User: A binder for this site faces an awkward surface. It is mostly greasy, built from small and branched side chains on helices beside a strand, with loops at the edges and little charge to pair with. Greasy contact needs close fit, and any polar group buried there must find a partner. The target is a TonB-like protein from Rhodospirillaceae, and the binder is a nanobody.

Target sequence: MDTNQQGTVLVRALVGTDGRPRDVRIWETSGFRLLDTAAEAAVRGWTFEPAYWNGRHTEAWVQVPVHFVLR
Starting nanobody sequence: QVQLQESGGGLVQAGDSLRLSCAASGRISSTLVMGWFRQAPGKEREFVAGILPAVGATHYADFVKGRFTISRDNVKNTVYLQMNSLKPEDTAVYYCAAMTPLFGDSGLEEAGYWGQGTQVTVSS

Computed backbone of the complex, before any changes:
């Protein structure tokens, strides 16, 4: 008796010049607040590759799809 | 990677309370989502309640709001489901479940885990 449960959260993060997120927003909800909260927390803990423009690091938004699967 | 052990089920009368426990062991991350599902005979498994133990955020299915409370003890890596005002309709096997977030399409990591279940029977 196998039940697949899943949800996807689209998270957008404003990545600073040091690679750390300065702002994190839910762009598309999974439909479940708990999964959205977990996805946001996970992305806030990441270090990203900073963007480059004119030979220097710049701030930029990135979109991170976060998946939850329960088989 | 994560093992779940449920306990606390049993046979009770309508109106009674029970507390279920789910102890987690193994590789536990701060982004682990835990929760309870239930399955009555001949029915599909359905969500009951969930928690993000590191933060304490919770979510409940509409049918149990106000009667059940999910909580955590992070020292014991244990999540609880306090079930009050039980009804015969709550009779089911209750499963603990855990999930970690997945990023990208690697497909190499298992991110969801089930316990073996504990029976709750509510007589009228």
């Amino acid at each position: 008796m196998d039940t697949n449960q899943q949800g996807t959260v689209l998270v957008r993060a404003l990545v600073g010049t040091d690679g750390r997120p300065r702002d994190v927003r839910i762009w598309e909800t999974s439909g479940f607040r708990l999964l959205d909260t977990a996805a946001e927390a996970a992305v806030r803990g990441w270090t990203f590759e900073p963007a480059y423009w004119n030979g220097r690091h710049t701030e930029a938004w990135v979109q991170v799809p976060v998946h939850f699967v329960l088989r | 990677q994560v093992q779940l052990q449920e306990s606390g089920g049993g046979l009770v009368q309508a109106g009674d309370s029970l507390r279920l426990s789910c102890a987690a062991s193994g590789r536990i991350s701060s982004t682990l989502v835990m929760g309870w599902f239930r399955q009555a005979p001949g029915k599909e498994r359905e969500f009951v309640a969930g928690i993000l133990p590191a933060v304490g955020a919770t979510h409940y299915a509409d049918f149990v709001k106000g009667r059940f409370t999910i909580s955590r003890d992070n020292v014991k890596n244990t999540v609880y489901l306090q079930m009050n005002s039980l009804k015969p309709e709550d009779t089911a096997v209750y499963y603990c479940a855990a999930m970690t977030p997945l990023f990208g399409d690697s497909g190499l990591e298992e991110a969801g885990y089930w316990g073996q279940g504990t029976q709750v029977t509510v007589s009228s």

How does the starting design meet that surface?

Expert: Numbering runs sequentially along each chain. In the binder, CDR1 places Thr31 on the target's Ala42 and Val33 on its Leu34, while CDR2 rests Leu52 on Thr37 and Ala38. CDR3 does most of the work: Met99 and Pro101 reach Phe68, Phe103 fills a space by Ala42, Trp46 and Val66, and Leu102 pairs backbone to backbone with His67. Framework Trp114 covers Leu70 and hydrogen-bonds to the backbone of Arg71. All of this, structures and binding effects alike, is computed; nothing has been measured.

User: Start with CDR2. Ile51 only grazes the target's Leu34. Does I51F give this binder better affinity for the target than the parent has?

Expert: No, poorer affinity is predicted. The model finds no dependable placement for Phe51, so there are no new contacts to read. The larger aromatic ring may be too bulky here. The parent stays.

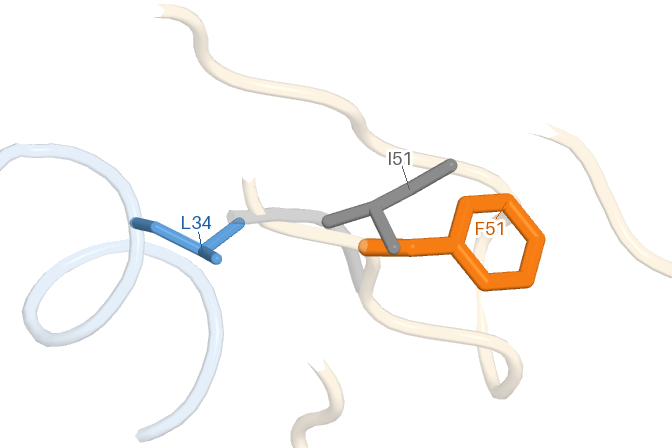
Close-up of I51F near the target's Leu34, with the old side chain gray, the new one orange and the target blue. The close-ups each come from a single predicted structure, whose polar contacts are dashed; only those that persist from model to model count as bonds in the text.

User: In CDR3, Ala111 lightly brushes the target's Val69. Compared with the parent, has the A111L candidate improved binding?

Expert: No, predicted binding declines. Leu111 has no reliable modelled position. Its added bulk is a plausible cause, since alanine takes up much less room. The parent is unchanged.

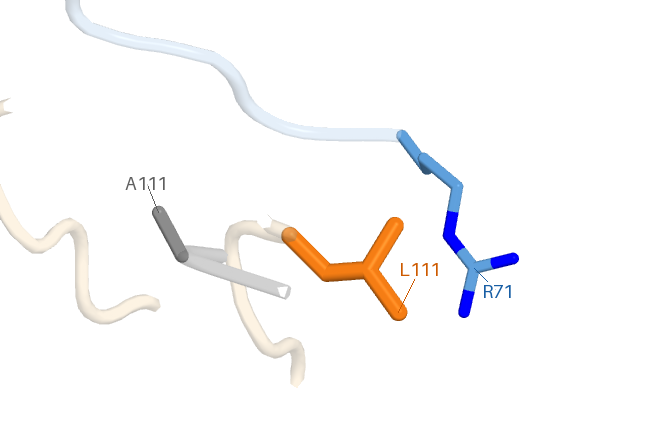
Close-up of A111L, with the target's Arg71 drawn.

User: The next candidate pairs P101V with F103L, both in CDR3. Pro101 sits on the target's Phe68; Phe103 lies against Ala42, Trp46 and Val66. How does the pair change binding?

Expert: It is predicted to erode binding. Neither new side chain is placed with confidence. Leucine lacks the aromatic ring of Phe103 and valine the ring of Pro101, but the pair cannot show which loss matters. The parent carries on.

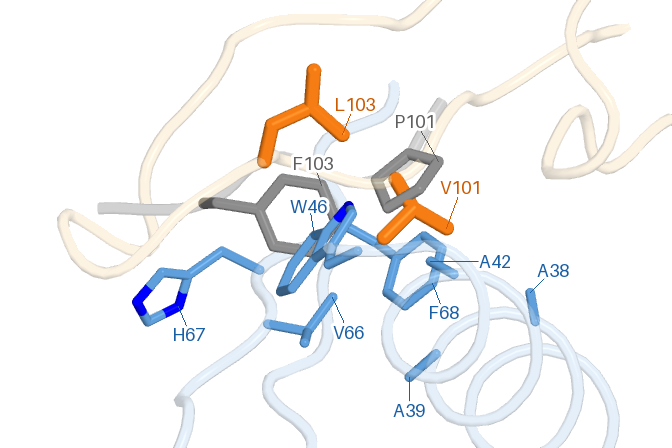
Close-up of P101V and F103L, with target residues including Ala42, Trp46 and Phe68.

User: Suppose the parent acquires L52R. Leu52, in CDR2, covers the target's Thr37 and Ala38. Which way would binding move?

Expert: Downward, most likely, according to the prediction. Arg52 gets no trustworthy pose. A charged side chain probably makes a poor substitute for a greasy one against this small, largely uncharged patch. The parent is kept.

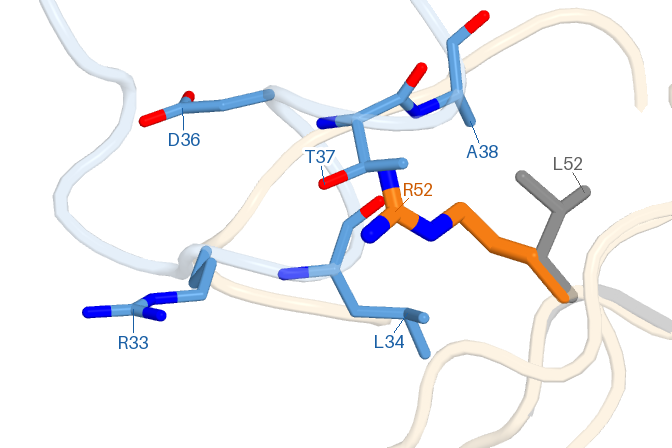
Close-up of L52R laid onto the parent's pose, with target residues including Arg33, Thr37 and Ala38.

User: Now L52A together with G112R. Leu52 has the same contacts as before, and Gly112, in CDR3, skims the target's Val69 and Leu70. Does this candidate have better affinity than the parent?

Expert: No, poorer affinity is predicted, with both new residues left uncertain in the model. Alanine gives up greasy surface, while arginine brings bulk and charge where there was no side chain. Either could be responsible. The parent remains.

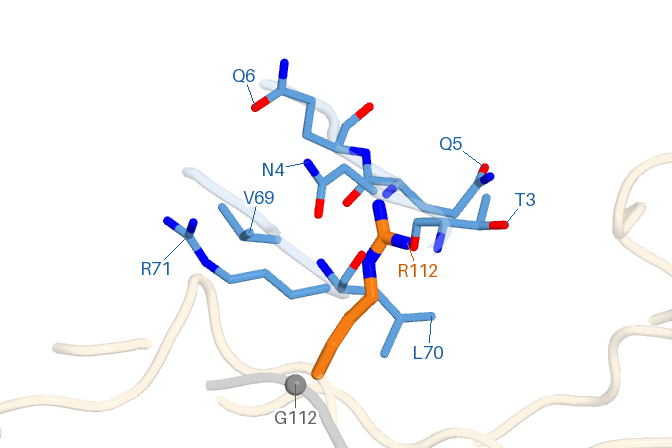
Close-up of G112R laid onto the parent's pose, with target residues including Val69, Leu70 and Arg71.

User: Take position 112 alone, then. With G112Q, is binding improved over the parent?

Expert: No, predicted binding declines here too. Gln112 has no settled position. Glutamine is uncharged, so charge is not needed to explain the loss; simply adding a side chain may be enough. The parent holds its place.

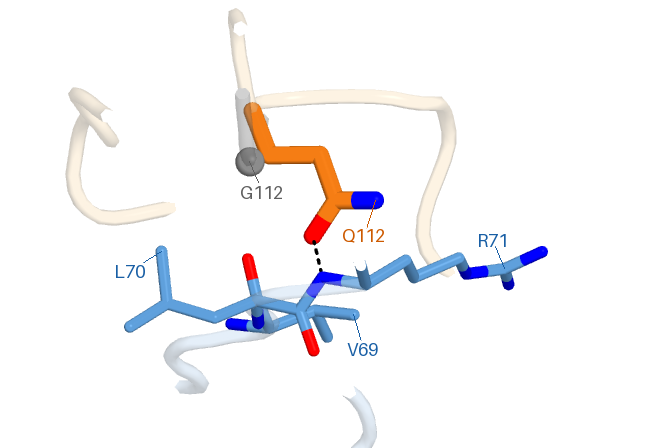
Close-up of G112Q, with the target's Val69, Leu70 and Arg71.

User: Another CDR3 glycine, Gly104, comes lightly against the target's Pro65 and His67. How does G104A change binding?

Expert: It leaves binding about as it is, by prediction. Ala104 keeps no lasting contact with the target, and the old touches were faint, so little was at stake. The candidate is not carried forward.

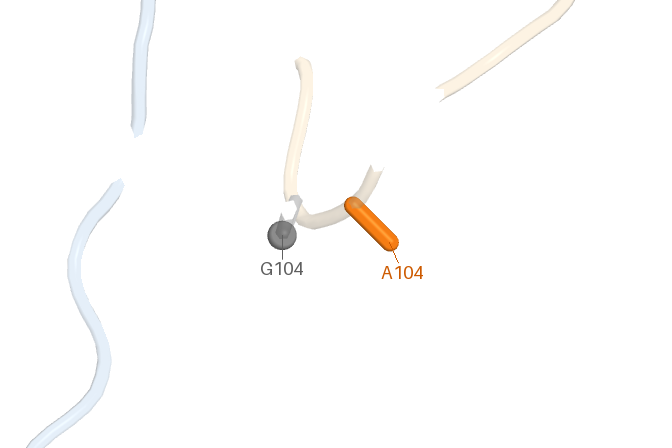
Close-up of G104A, where no target residue is near enough to be drawn.

User: Back to Pro101 on the target's Phe68. If the parent acquires P101L by itself, where does binding go?

Expert: Downward, most likely; the model predicts weaker binding and cannot place Leu101 firmly. Leucine is greasy too, so greasiness alone does not seem to be enough. Proline's rigid ring may suit this spot better. The parent stands.

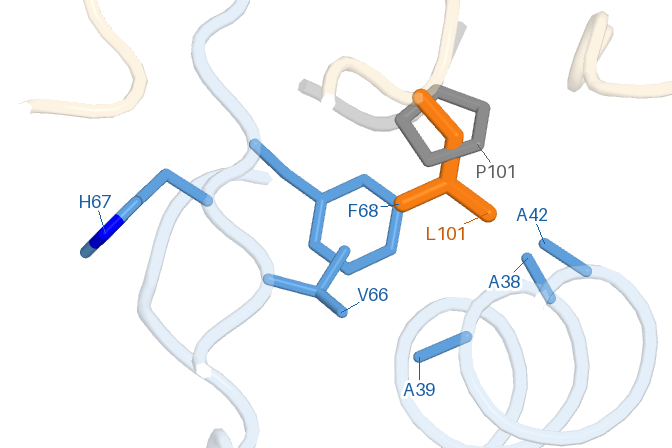
Close-up of P101L, with target residues including Ala38, Ala42 and Phe68.

User: And G112N, a shorter side chain than glutamine at the glycine that skims Val69 and Leu70? Does it give better affinity than the parent?

Expert: No, the predicted affinity is poorer. Asn112 is not confidently positioned either. Even this smaller polar side chain may be more than the spot accepts. The parent is retained.

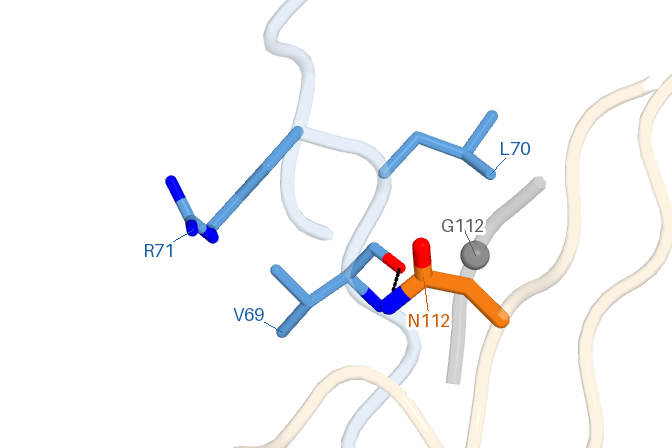
Close-up of G112N, with the target's Val69, Leu70 and Arg71.

User: The next candidate joins T100I and F103V. Thr100 barely meets the target's His67 and Phe68; Phe103 lies on Ala42, Trp46 and Val66. Has binding improved on the parent?

Expert: No, predicted binding is on a par. Ile100 keeps the same faint touches. Val103 stays on Trp46 and reaches Val64, while elsewhere Val33 gains Phe68 and Leu108 gains His67. Those gains may offset the lost aromatic surface, though the two changes cannot be separated. The parent is not replaced.

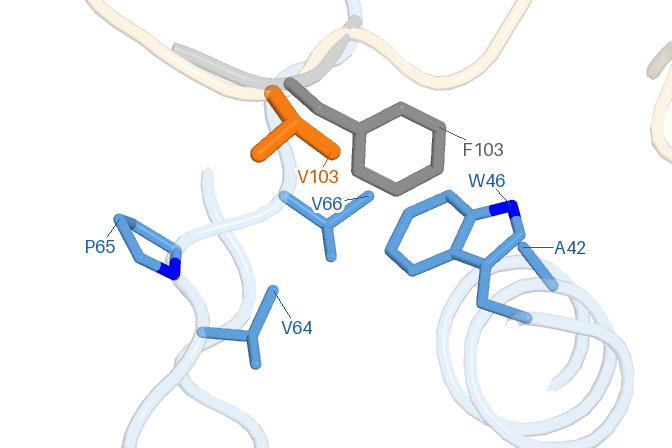
Close-up of F103V, with target residues including Ala42, Trp46 and Val64.

User: V33Y comes with G50V. Val33, in CDR1, rests on the target's Leu34, which Gly50, in CDR2, just touches. How does the pair change binding?

Expert: It is expected to erode binding, and neither new residue has a clear position. Both changes add bulk around Leu34, which may crowd it; which one costs more is unknown. The parent continues.

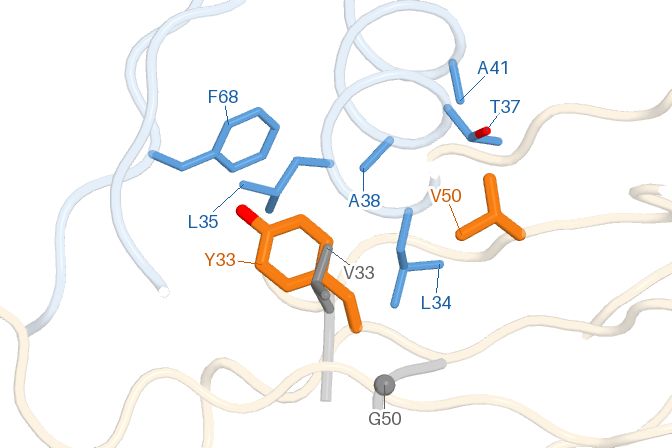
Close-up of V33Y and G50V, with target residues including Leu34, Leu35 and Phe68.

User: Suppose the parent acquires L102I and Y113W. Leu102 pairs with the backbone of the target's His67 and also covers His67 and Val69; Tyr113 slightly touches Leu70. Which direction does binding take?

Expert: Upward, most likely: the prediction is plainly better, and this candidate becomes the parent. Yet Ile102 repeats the contacts of Leu102, Trp113 still only grazes Leu70, and Trp114 loses its hydrogen bond to the backbone of Arg71. The contacts do not explain the gain, nor say which change earns it.

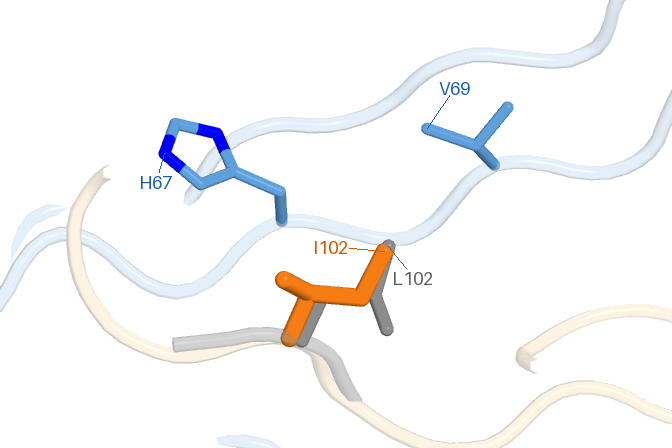
Close-up of L102I, with the target's His67 and Val69.

User: With that new parent, try V33W alone, replacing the valine on the target's Leu34. Does it give better affinity?

Expert: No, much poorer affinity is predicted, and Trp33 has no credible placement. Tryptophan is far larger than valine, so crowding is the likely problem. The parent with Ile102 and Trp113 stays.

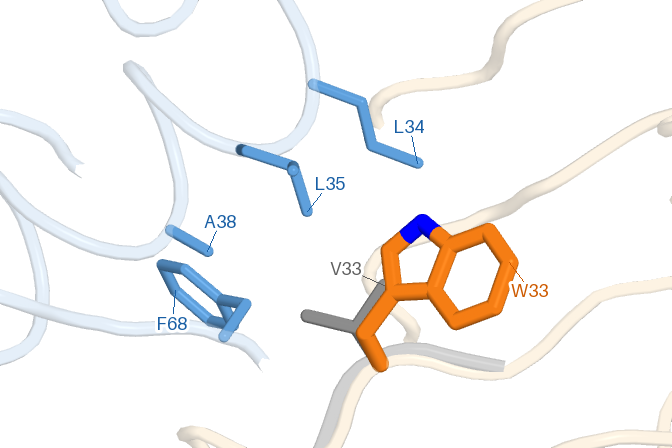
Close-up of V33W laid onto the parent's pose, with the target's Leu34, Leu35, Ala38 and Phe68.

User: In CDR2, Ala57 makes only slight contact with the target's Leu34 and Thr37. Is binding improved over the parent with A57I?

Expert: Yes, predicted binding improves by a large margin, and this candidate becomes the parent. Ile57 now lies firmly against Arg33, Leu34 and Thr37. Nearby, Thr31 gains Ala41, Val33 gains Leu35, and His59 trades Leu34 for Phe32. The extra greasy surface probably helps.

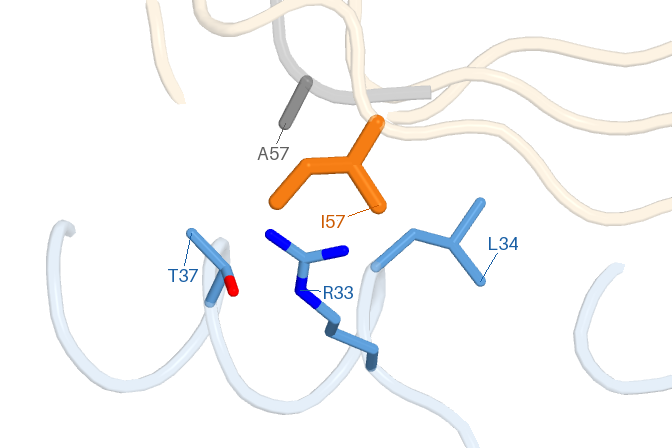
Close-up of A57I, with the target's Arg33, Leu34 and Thr37.

User: Next, V55S with F103Y. Val55, in CDR2, glances off the target's Thr37; Phe103 now lies on Ala42, Val43, Trp46, Val64 and Val66. How does this pair change binding?

Expert: It is predicted to erode binding. Ser55 has no lasting contact, and Tyr103 keeps Trp46 and Val64, adds Pro65, but leaves Ala42, Val43 and Val66. Leu52 gains Leu34, while Thr31, Val33 and Ile57 each lose a contact. Both changes add a polar hydroxyl, which may suit this greasy site poorly. The parent stays.

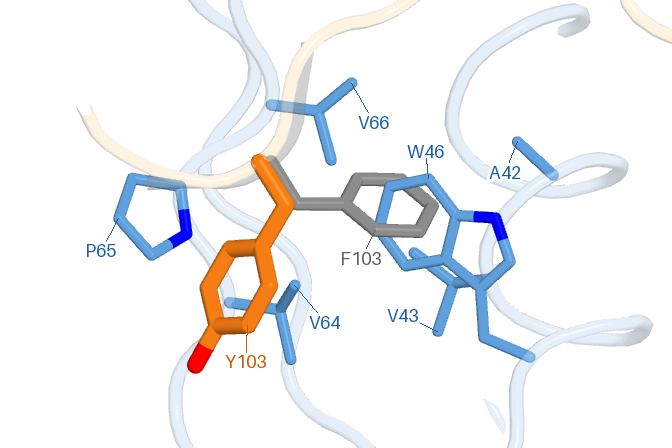
Close-up of F103Y, with target residues including Ala42, Trp46, Val64 and Pro65.

User: If the parent acquires P101I and F103H, where does binding head? Pro101 sits on the target's Ala42 and Phe68, and Phe103 has the contacts just described.

Expert: Sharply downward, most likely. The model is unsure where either new side chain goes. Histidine is more polar than phenylalanine, a possible handicap in greasy surroundings, but the share due to each change is unknown. The parent is kept.

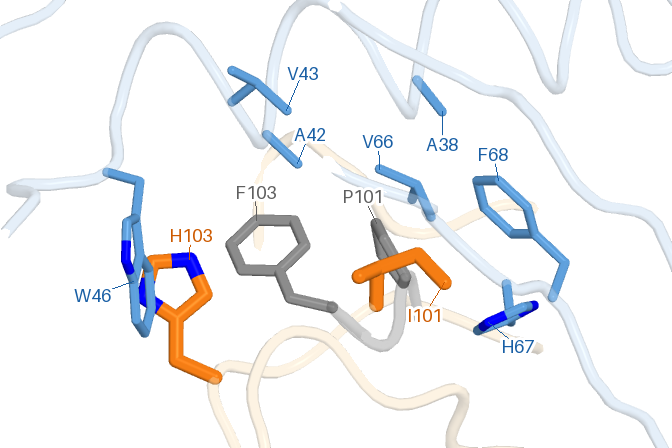
Close-up of P101I and F103H laid onto the parent's pose, with target residues including Ala42, Trp46 and Phe68.

User: Then F103P alone, removing that same phenylalanine. Does it give the binder better affinity than the parent?

Expert: Yes, better affinity is predicted, and the candidate becomes the parent. Pro103 keeps only Trp46 of the old contacts. Pro101 gains Ala38, and Trp114 regains its hydrogen bond to the backbone of Arg71. Fewer contacts at 103 cannot account for the gain; proline's stiffness may steady the loop.

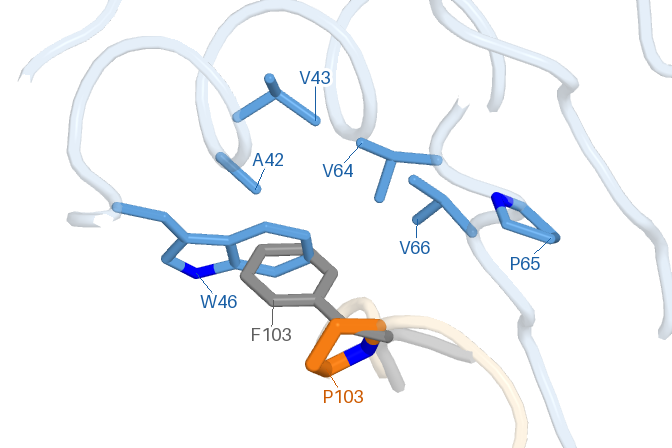
Close-up of F103P, with target residues including Ala42, Trp46 and Val66.

User: His59, in CDR2, lies on the target's Phe32. Is the H59N candidate an improvement on the parent?

Expert: No, predicted binding declines. Asn59 still meets Phe32 and adds Leu34, and framework Phe47 gains Gln5, so the contact list does not explain the loss. Asparagine does lack histidine's aromatic ring, which may matter beside Phe32. The parent remains.

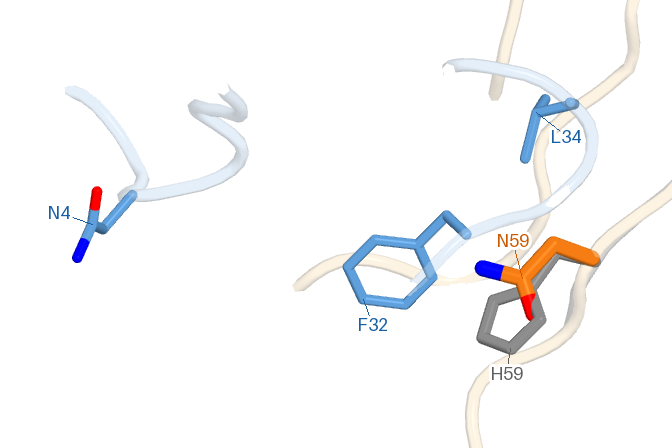
Close-up of H59N, with the target's Asn4, Phe32 and Leu34.

User: Finally, I102V. Ile102 pairs with the backbone of the target's His67 and rests on its side chain. How does this change affect binding?

Expert: It leaves binding about level, by prediction. Val102 keeps both the backbone pairing and the contact with His67. Valine is slightly smaller but equally greasy, which may be why little moves. The parent is not replaced.

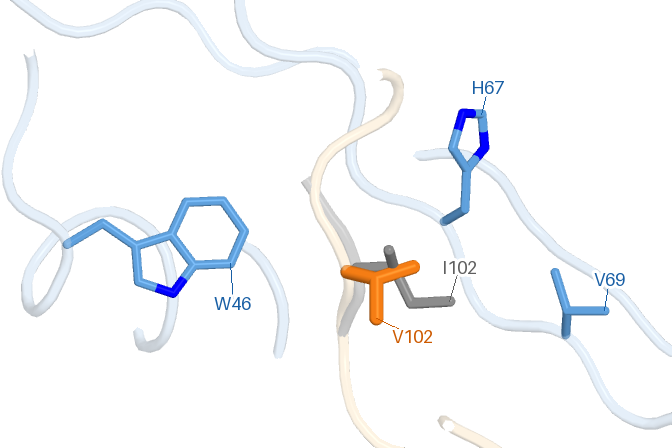
Close-up of I102V, with the target's Trp46, His67 and Val69.

User: So which design stands at the end, and what does this target want from a binder?

Expert: The best design carries L102I, Y113W, A57I and F103P, and is predicted to bind far better than the start. Whether it binds in reality is unknown.

Final nanobody sequence: QVQLQESGGGLVQAGDSLRLSCAASGRISSTLVMGWFRQAPGKEREFVAGILPAVGITHYADFVKGRFTISRDNVKNTVYLQMNSLKPEDTAVYYCAAMTPIPGDSGLEEAGWWGQGTQVTVSS

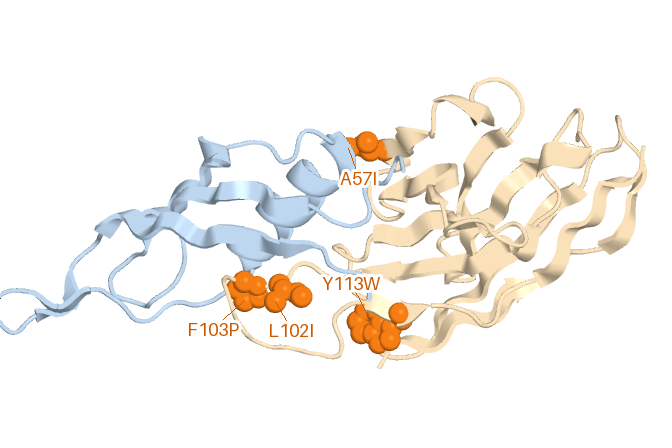
The whole final complex, target pale blue and binder pale orange, with the changed side chains as orange spheres.

The predictions favor a snug, greasy CDR1 and CDR2 against the helices. Position 57 rewards a branched greasy side chain on Arg33, Leu34 and Thr37. Position 33 favors compact valine; tryptophan is predicted to be very costly, and tyrosine fared poorly alongside another change. Leucine suits position 52 on Thr37 and Ala38, where arginine does not. Histidine is preferred to asparagine at 59, beside Phe32.

In CDR3, position 102 needs its backbone pairing with His67 and a greasy side chain, with isoleucine and valine about equal. Proline is favored at 101, by Ala38, Ala42 and Phe68. It is also favored at 103, although fewer contacts are made there; the other residues tried at 103 came with partner changes, so their own effects stay uncertain. Trp114 covers Leu70 and can hydrogen-bond to the backbone of Arg71, but one improvement arrived without that bond.

What to avoid is bulk where the fit is close: at 51 and 111, and any side chain tried at Gly112. Charge at 52 also looks unwise. The advantage of Ile102 with Trp113 belongs to the pair, since neither was tested alone against the original residues.